# Substitutions in a nanobody against a T9SS type A sorting domain-containing protein

Target, from Bacteroidota: MSDPTTVTQTGIKDDNVAASSVIDEEVSFEIAAYPNPVDGILNVSVRGIEEVDAALYIMDLSGKLISIQEMKTTAVTVDMSSYASGTYMIRYKDVQGRTGSLKITRK

Starting nanobody, numbered sequentially along the chain: EVQLVESGGGLVQPGGSLRLSCAASGGTSRTSAMGWFRQAPGKEREFVAAIGWLIGLTAYADSVKGRFTISADNSKNTAYLQMNSLKPEDTAVYYCAKFENGNYIDWGQGTLVTVSS

Folding the sequences together gives this model.
């Protein structure tokens, strides 16, 4: 009997390119975002978790929180059309404490 | 209407500690956060820290990482900023703000923190 809560994120908080995967193989856990670079709508998806209940935190490089977006499905869109050009961190955290980070360039 | 009330400011010596509180009224959502900003005389307001209301992910400005800790008590709609190892350059009026739908939309009146020997 598998339990998604037994999947552990190894604490990777840095950018791991648009498609990253957690190597904890009890359940493969992957967060990806595209396109990167982005000039409008960013697609964010999660694999390895069937019941997603999370938030996406978008931060600039200084650590300032820019946006929070709820994620209750395995795929959502983030509208970045009003964002200034630059590099942003997208941090995922769900109610079970799983986390992931992606580095996104807004062109 | 959301009302934000800061407390905990004061005068403290370098190396000292203070704990700021920010009580909010009104509802919260899973995309809400509470943040702290500060403004020193003659400077623009700068981000200090923020915490997501329900999921609890934290963010910090580089200048305060390792010294300041933000936390929240959702049952009291209150966020806290524990400030340790305070330096004179931390002197500022500290404002809490409610983050909602991509914006810091409600601001407190500010509480003065003075770090001076």
């Amino acid at each position: 009997m598998s339990d998604p809560t037994t999947v552990t994120q190894t604490g990777i908080k840095d950018d791991n390119v648009a498609a990253s995967s957690v190597i904890d193989e009890e359940v493969s856990f992957e967060i990806a975002a595209y396109p990167n670079p982005v000039d409008g709508i960013l697609n964010v998806s999660v694999r390895g978790i069937e019941e997603v209940d999370a938030a996406l935190y978008i931060m600039d490089l200084s650590g300032k929180l820019i946006s929070i977006q709820e994620m209750k499905t395995t795929a959502v869109t983030v509208d970045m059309s009003s964002y200034a050009s630059g590099t942003y961190m997208i941090r995922y955290k769900d109610v079970q404490g799983r986390t992931g980070s992606l580095k996104i360039t807004r062109k | 209407e959301v009302q934000l009330v800061e407390s905990g400011g004061g005068l403290v010596q370098p190396g000292g500690s203070l704990r700021l509180s920010c009580a909010a009224s009104g509802g919260t959502s899973r995309t809400s956060a509470m943040g702290w900003f500060r403004q020193a005389p003659g400077k623009e307001r700068e981000f200090v820290a923020a915490i997501g209301w329900l999921i609890g992910l934290t963010a910090y400005a580089d200048s305060v990482k390792g010294r300041f800790t933000i936390s929240a008590d959702n049952s009291k709609n209150t966020a806290y900023l524990q400030m340790n190892s305070l330096k004179p350059e931390d002197t500022a009026v500290y404002y809490c703000a409610k983050f909602e739908n991509g914006n810091y939309i409600d601001w407190g009146q500010g509480t003065l923190v003075t770090v001076s020997s």

All structures and outcomes here are computational, so a prediction rather than an assay decided each comparison.

## R30Y

With R30Y engineered into CDR1, the binder became a looser predicted partner. R30 had formed salt bridges with target D53 and E70, despite lying near the like-charged K72. Tyrosine cannot supply that positive charge, and the variant had no reliable pose.

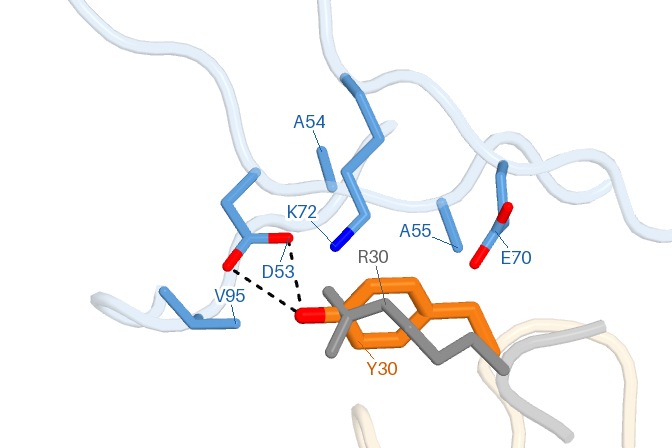
R30Y near target D53, E70 and K72, with the old side chain gray, the new one orange and target residues blue. Dashes in these pictures mark polar contacts in a single prediction; the text goes by what most predictions agree on, which may be fewer bonds.

## L57W/A59T/Y104E

Benchmarked against the running best, still the starting design, L57W/A59T/Y104E ranked lower for predicted binding. In CDR2, L57 had packed against target Y57, R91 and K93, and A59 against M59. In CDR3, Y104 had rested on target K64 and hydrogen-bonded to the L65 backbone. No dependable pose emerged, and the effects of added bulk, polarity and charge could not be separated.

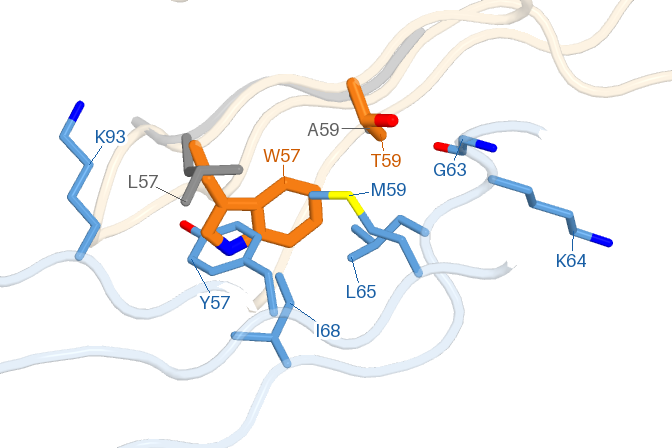
L57W/A59T overlaid on the earlier pose, near target Y57, M59 and K93.

## T31Y/G52W/G56Y

Given T31Y/G52W/G56Y, the binder was expected to bind worse. T31 in CDR1 had packed on target I68, while the CDR2 glycines grazed Y57, I68 and K93. Three aromatic side chains may have crowded this surface, although the model could not place the variant with confidence.

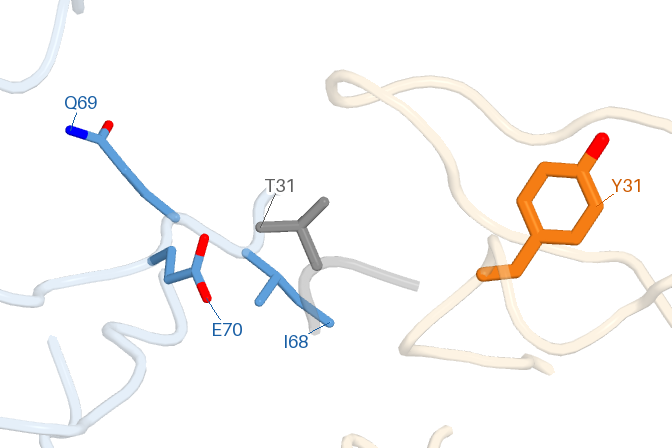
T31Y overlaid on the earlier pose, near target I68, Q69 and E70.

## R30G

The R30G variant's predicted affinity decreased. Glycine removed the side chain that had paired with target D53 and E70, and the pose became uncertain. Since both a large and a tiny neutral replacement had fared worse, charge probably mattered more than size here.

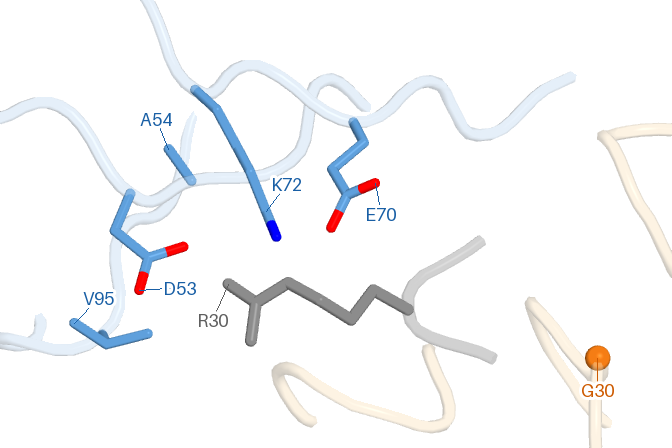
R30G overlaid on the earlier pose, near target D53 and E70.

## I55L/L57I/A59V

With I55L/L57I/A59V in CDR2, the binder became a tighter predicted partner and the new running best. Like isoleucine, L55 packed on target A54 and K93, but it exchanged A55 for D94 and V95 and added a backbone hydrogen bond to K93. I57 kept target Y57 and K93 but left R91, while V59 stayed on M59.

Binder L54 gained packing on target A55 and I68 and a backbone hydrogen bond to Y57, whereas A50's packing and Y104's hydrogen bond with target L65 were lost. These modest changes in aliphatic shape apparently reseated the loop, though none could be credited alone.

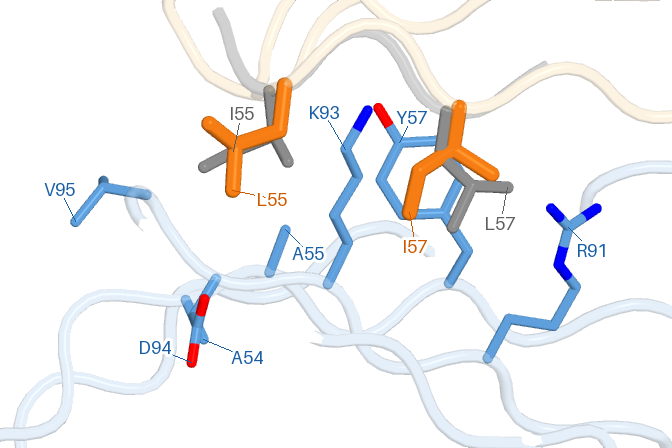
I55L/L57I beside target A54, Y57, K93, D94 and V95.

## R30Y/L55V/G56K

Compared with the new running best, R30Y/L55V/G56K ranked far lower for predicted binding, with no trustworthy pose. It gave up R30's salt bridge to target E70, shortened the leucine that reached D94 and V95, and put a lysine where glycine had skimmed target Y57. R30Y had already hurt alone, but the others may have contributed.

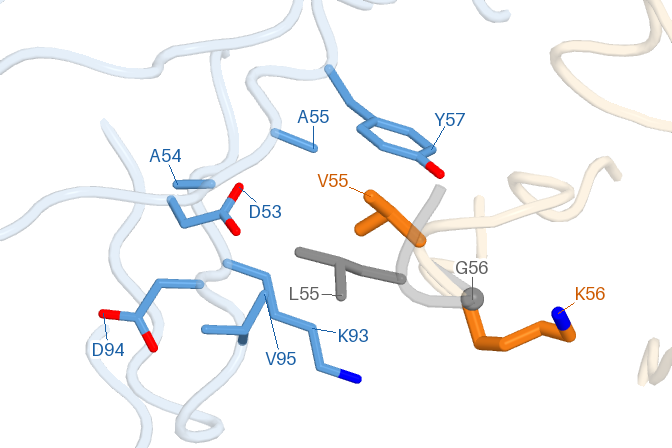
L55V/G56K overlaid on the earlier pose, near target Y57, K93, D94 and V95.

## S32G/L54M/F99L

Given S32G/L54M/F99L, the binder was expected to bind far worse. S32 in CDR1 had only brushed target I68, but L54 had packed on A55, I68 and E70, and F99 in CDR3 had covered L65 through I68. Two well-packed side chains thus changed together, and without a reliable pose the cause remained open.

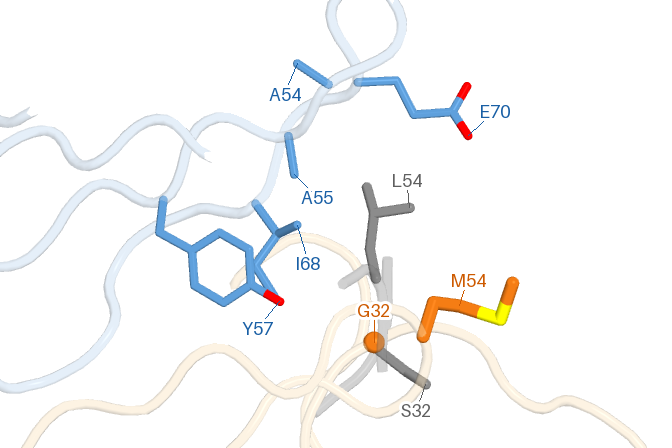
L54M/S32G overlaid on the earlier pose, near target A55, Y57, I68 and E70.

## L54I

The L54I variant's predicted affinity fell. Leucine had packed on three target residues and hydrogen-bonded through its backbone to target Y57, whereas isoleucine held no consistent contact. Binder R30 also lost its salt bridge to E70, and L55 its packing on D94. Isoleucine branches closer to the backbone, so shape, and not just hydrophobicity, seemed to matter.

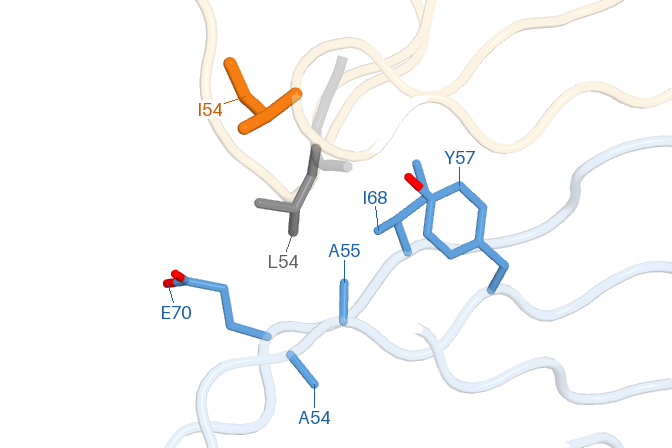
L54I near target A55, Y57, I68 and E70.

## G102F

Engineering G102F into CDR3 made the binder a far looser predicted partner. Glycine had made only glancing contact with target I66. The ring may have lacked room or disturbed the loop, but the pose was too uncertain to tell.

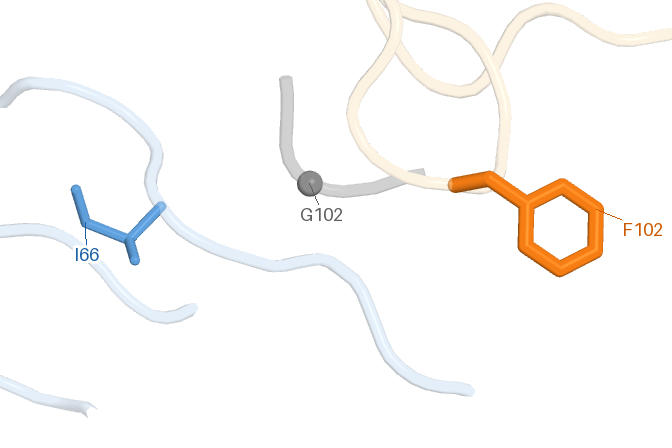
G102F overlaid on the earlier pose, near target I66.

## F99Y

Against the running best, F99Y ranked far lower for predicted binding and could not be placed reliably. F99 had lain across target L65, I66, S67 and I68. Tyrosine adds only a hydroxyl, which may have been cramped or left without a hydrogen-bond partner on this largely nonpolar stretch.

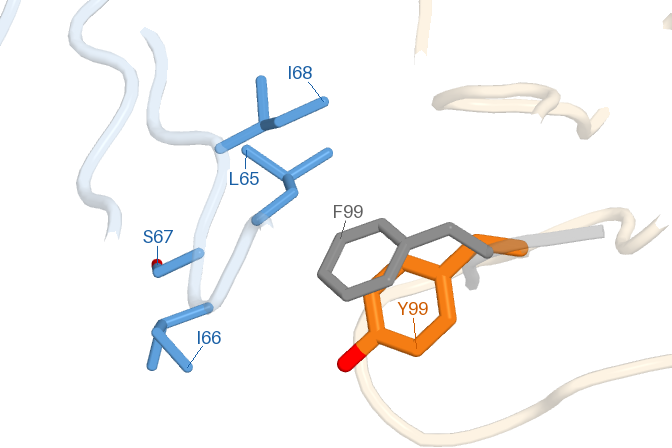
F99Y overlaid on the earlier pose, along target L65 through I68.

## F99L

Given F99L alone, the binder was expected to bind far better, and this became the running best. Leucine kept target L65 and I66 but gave up S67 and I68. Meanwhile, binder A50 and V59 packed on target L65, and Y104 regained its hydrogen bond to that residue's backbone. The smaller side chain perhaps let its neighbors settle around L65. Evidently F99L by itself had not explained the result of S32G/L54M/F99L.

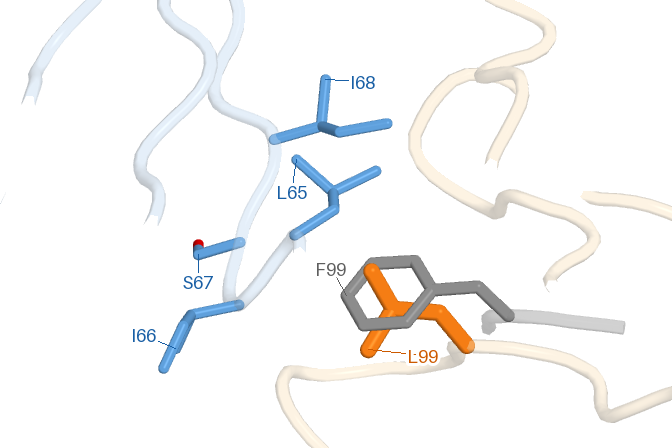
F99L along target L65 through I68.

## G52P/W53K/L55W

The G52P/W53K/L55W variant's predicted affinity dropped steeply, and no convincing pose remained. In the running best, G52 made a backbone hydrogen bond to target Y57, W53 lightly touched the same residue, and L55 packed on A54 and K93 through V95. Added rigidity, charge or bulk could each have unsettled CDR2.

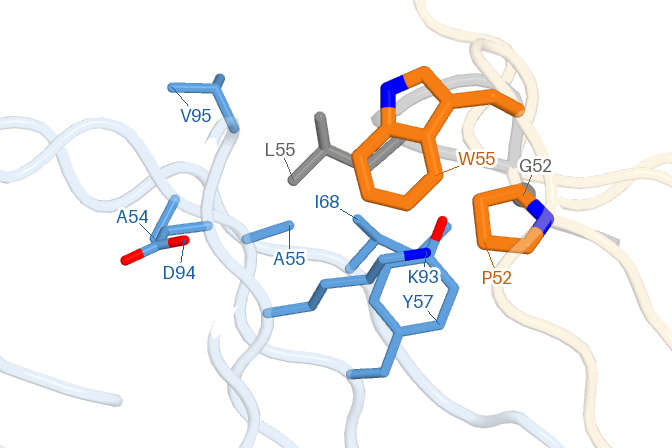
L55W/G52P overlaid on the earlier pose, near target Y57, K93, D94 and V95.

## I57W

With I57W engineered in, the binder became a much looser predicted partner. Tryptophan still packed on target Y57 and K93, but isoleucine's backbone hydrogen bond to Y57 disappeared. The bulky ring may have shifted the backbone while reaching no new partner, though the contacts only partly explained so large a loss.

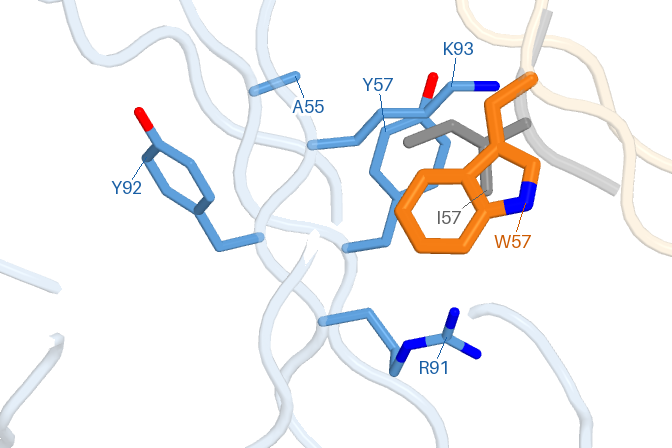
I57W beside target Y57, R91 and K93.

## R30G/S32T/Y104F

Measured by prediction against the running best, R30G/S32T/Y104F ranked far lower for binding, with an unresolved pose. R30G removed the salt bridge to target E70, and S32T enlarged a residue at the edge of I68. Y104F kept the ring that had packed on target K64 and L65 but removed the hydroxyl that had bonded to the L65 backbone. Either lost polar contact could have mattered.

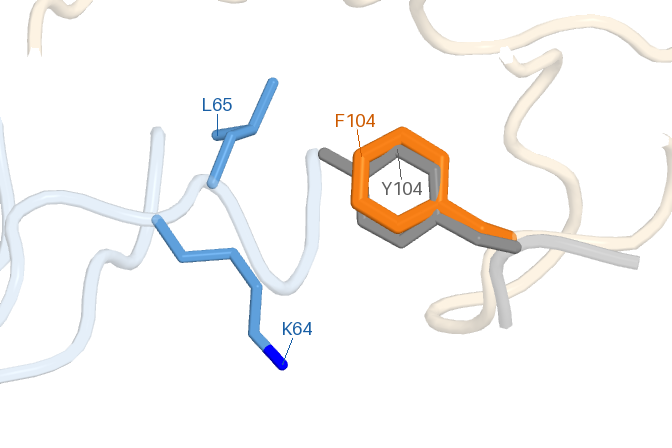
Y104F overlaid on the earlier pose, near target K64 and L65.

## G52P

Given G52P alone, the binder was expected to bind worse. Proline packed on target Y57, L65 and I68, but glycine's backbone hydrogen bond to Y57 was gone, and binder L54 lost I68. Proline lacks an amide hydrogen and restricts the backbone, costs that apparently outweighed its extra packing.

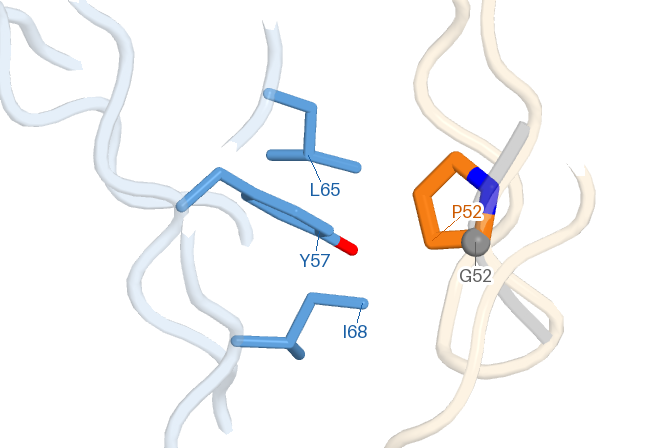
G52P beside target Y57, L65 and I68.

## S32G/L99F/G102N

The S32G/L99F/G102N variant's predicted affinity increased, making it the running best. G32, like serine, only skimmed target I68. F99 again covered target L65 through I68, while binder V59 lost L65. Where glycine had grazed target I66, N102 packed on S67 and hydrogen-bonded to both S67 and the I68 backbone.

An amide suits a strand with exposed polar groups, so N102 was a plausible contributor, but it was never tested alone. Leucine had earlier outperformed phenylalanine at 99, which suggested that the preference there depended on the surrounding residues.

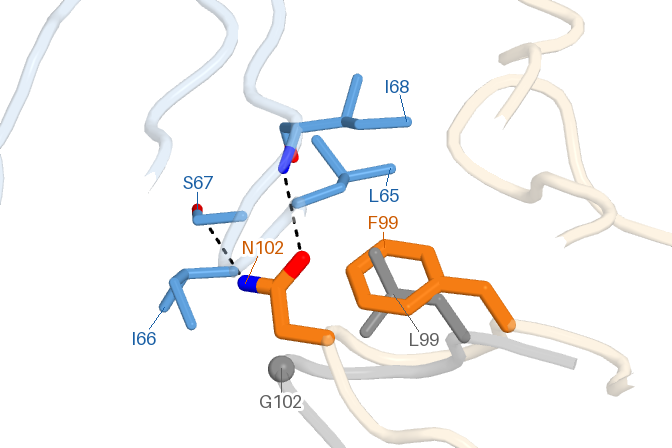
L99F/G102N along target L65 through I68.

## R30N/T31K/I57V

With R30N/T31K/I57V engineered in, the binder became a far looser predicted partner. N30 lost the salt bridge to target E70 and made no lasting contact. K31 packed on E70 instead of threonine's I68, but formed no replacement salt bridge. V57 retained target Y57 and K93, while binder N102 lost its bond to the I68 backbone. The loss fitted the earlier R30 results, although the three substitutions could not be disentangled.

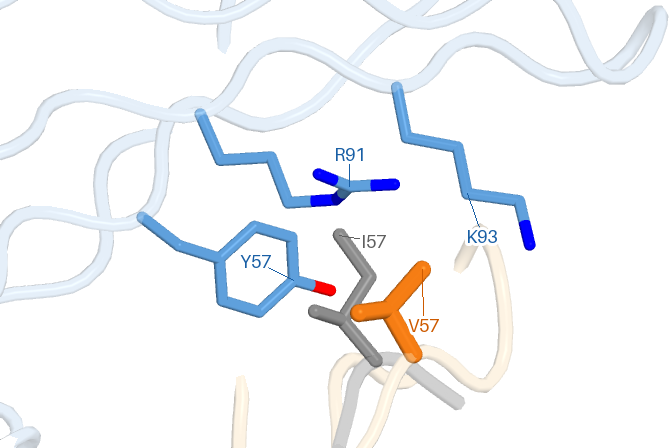
I57V beside target Y57, R91 and K93.

## The final design

The best design overall carried S32G/I55L/L57I/A59V/G102N. It ranked far above the start for predicted binding, with a confidently modelled interface.

Final sequence: EVQLVESGGGLVQPGGSLRLSCAASGGTSRTGAMGWFRQAPGKEREFVAAIGWLLGITVYADSVKGRFTISADNSKNTAYLQMNSLKPEDTAVYYCAKFENNNYIDWGQGTLVTVSS

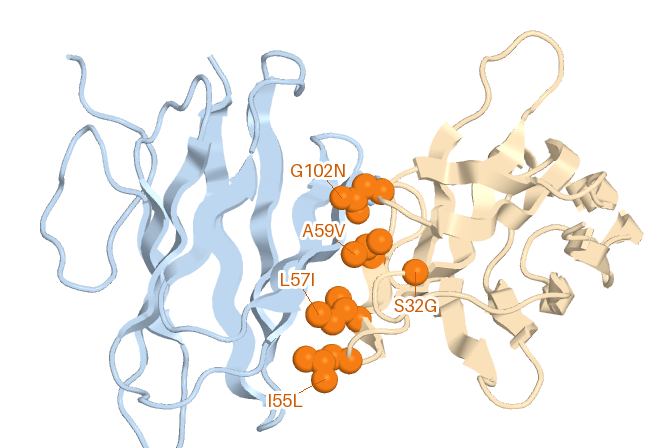
The final complex, with the target pale blue, the binder pale orange and side chains that differ from the start as orange spheres.

## What this target wants from a binder

The predictions favored medium-sized aliphatic side chains in CDR2: L54 on target A55, I68 and E70, L55 on A54 and K93 through V95, I57 on Y57 and K93, and V59 on M59. Backbone hydrogen bonds to target Y57 and R91 accompanied this packing. In CDR1, they favored arginine at 30 to pair with target E70, with T31 resting on I68.

Along target K64 through I68, the predictions favored a nonpolar residue at binder position 99, leucine or phenylalanine depending on context. The best design added N102 and Y104 as hydrogen-bonding partners for the target backbone. Its A50 packed on target L65 and its framework F37 and F47 on K64, though these three were never varied.

The substitutions to avoid, by prediction, were neutral replacements for R30, proline at 52, isoleucine at 54, tryptophan at 57, tyrosine at 99 and phenylalanine at 102. Overall, close-fitting shapes and preserved polar contacts fared better than added bulk.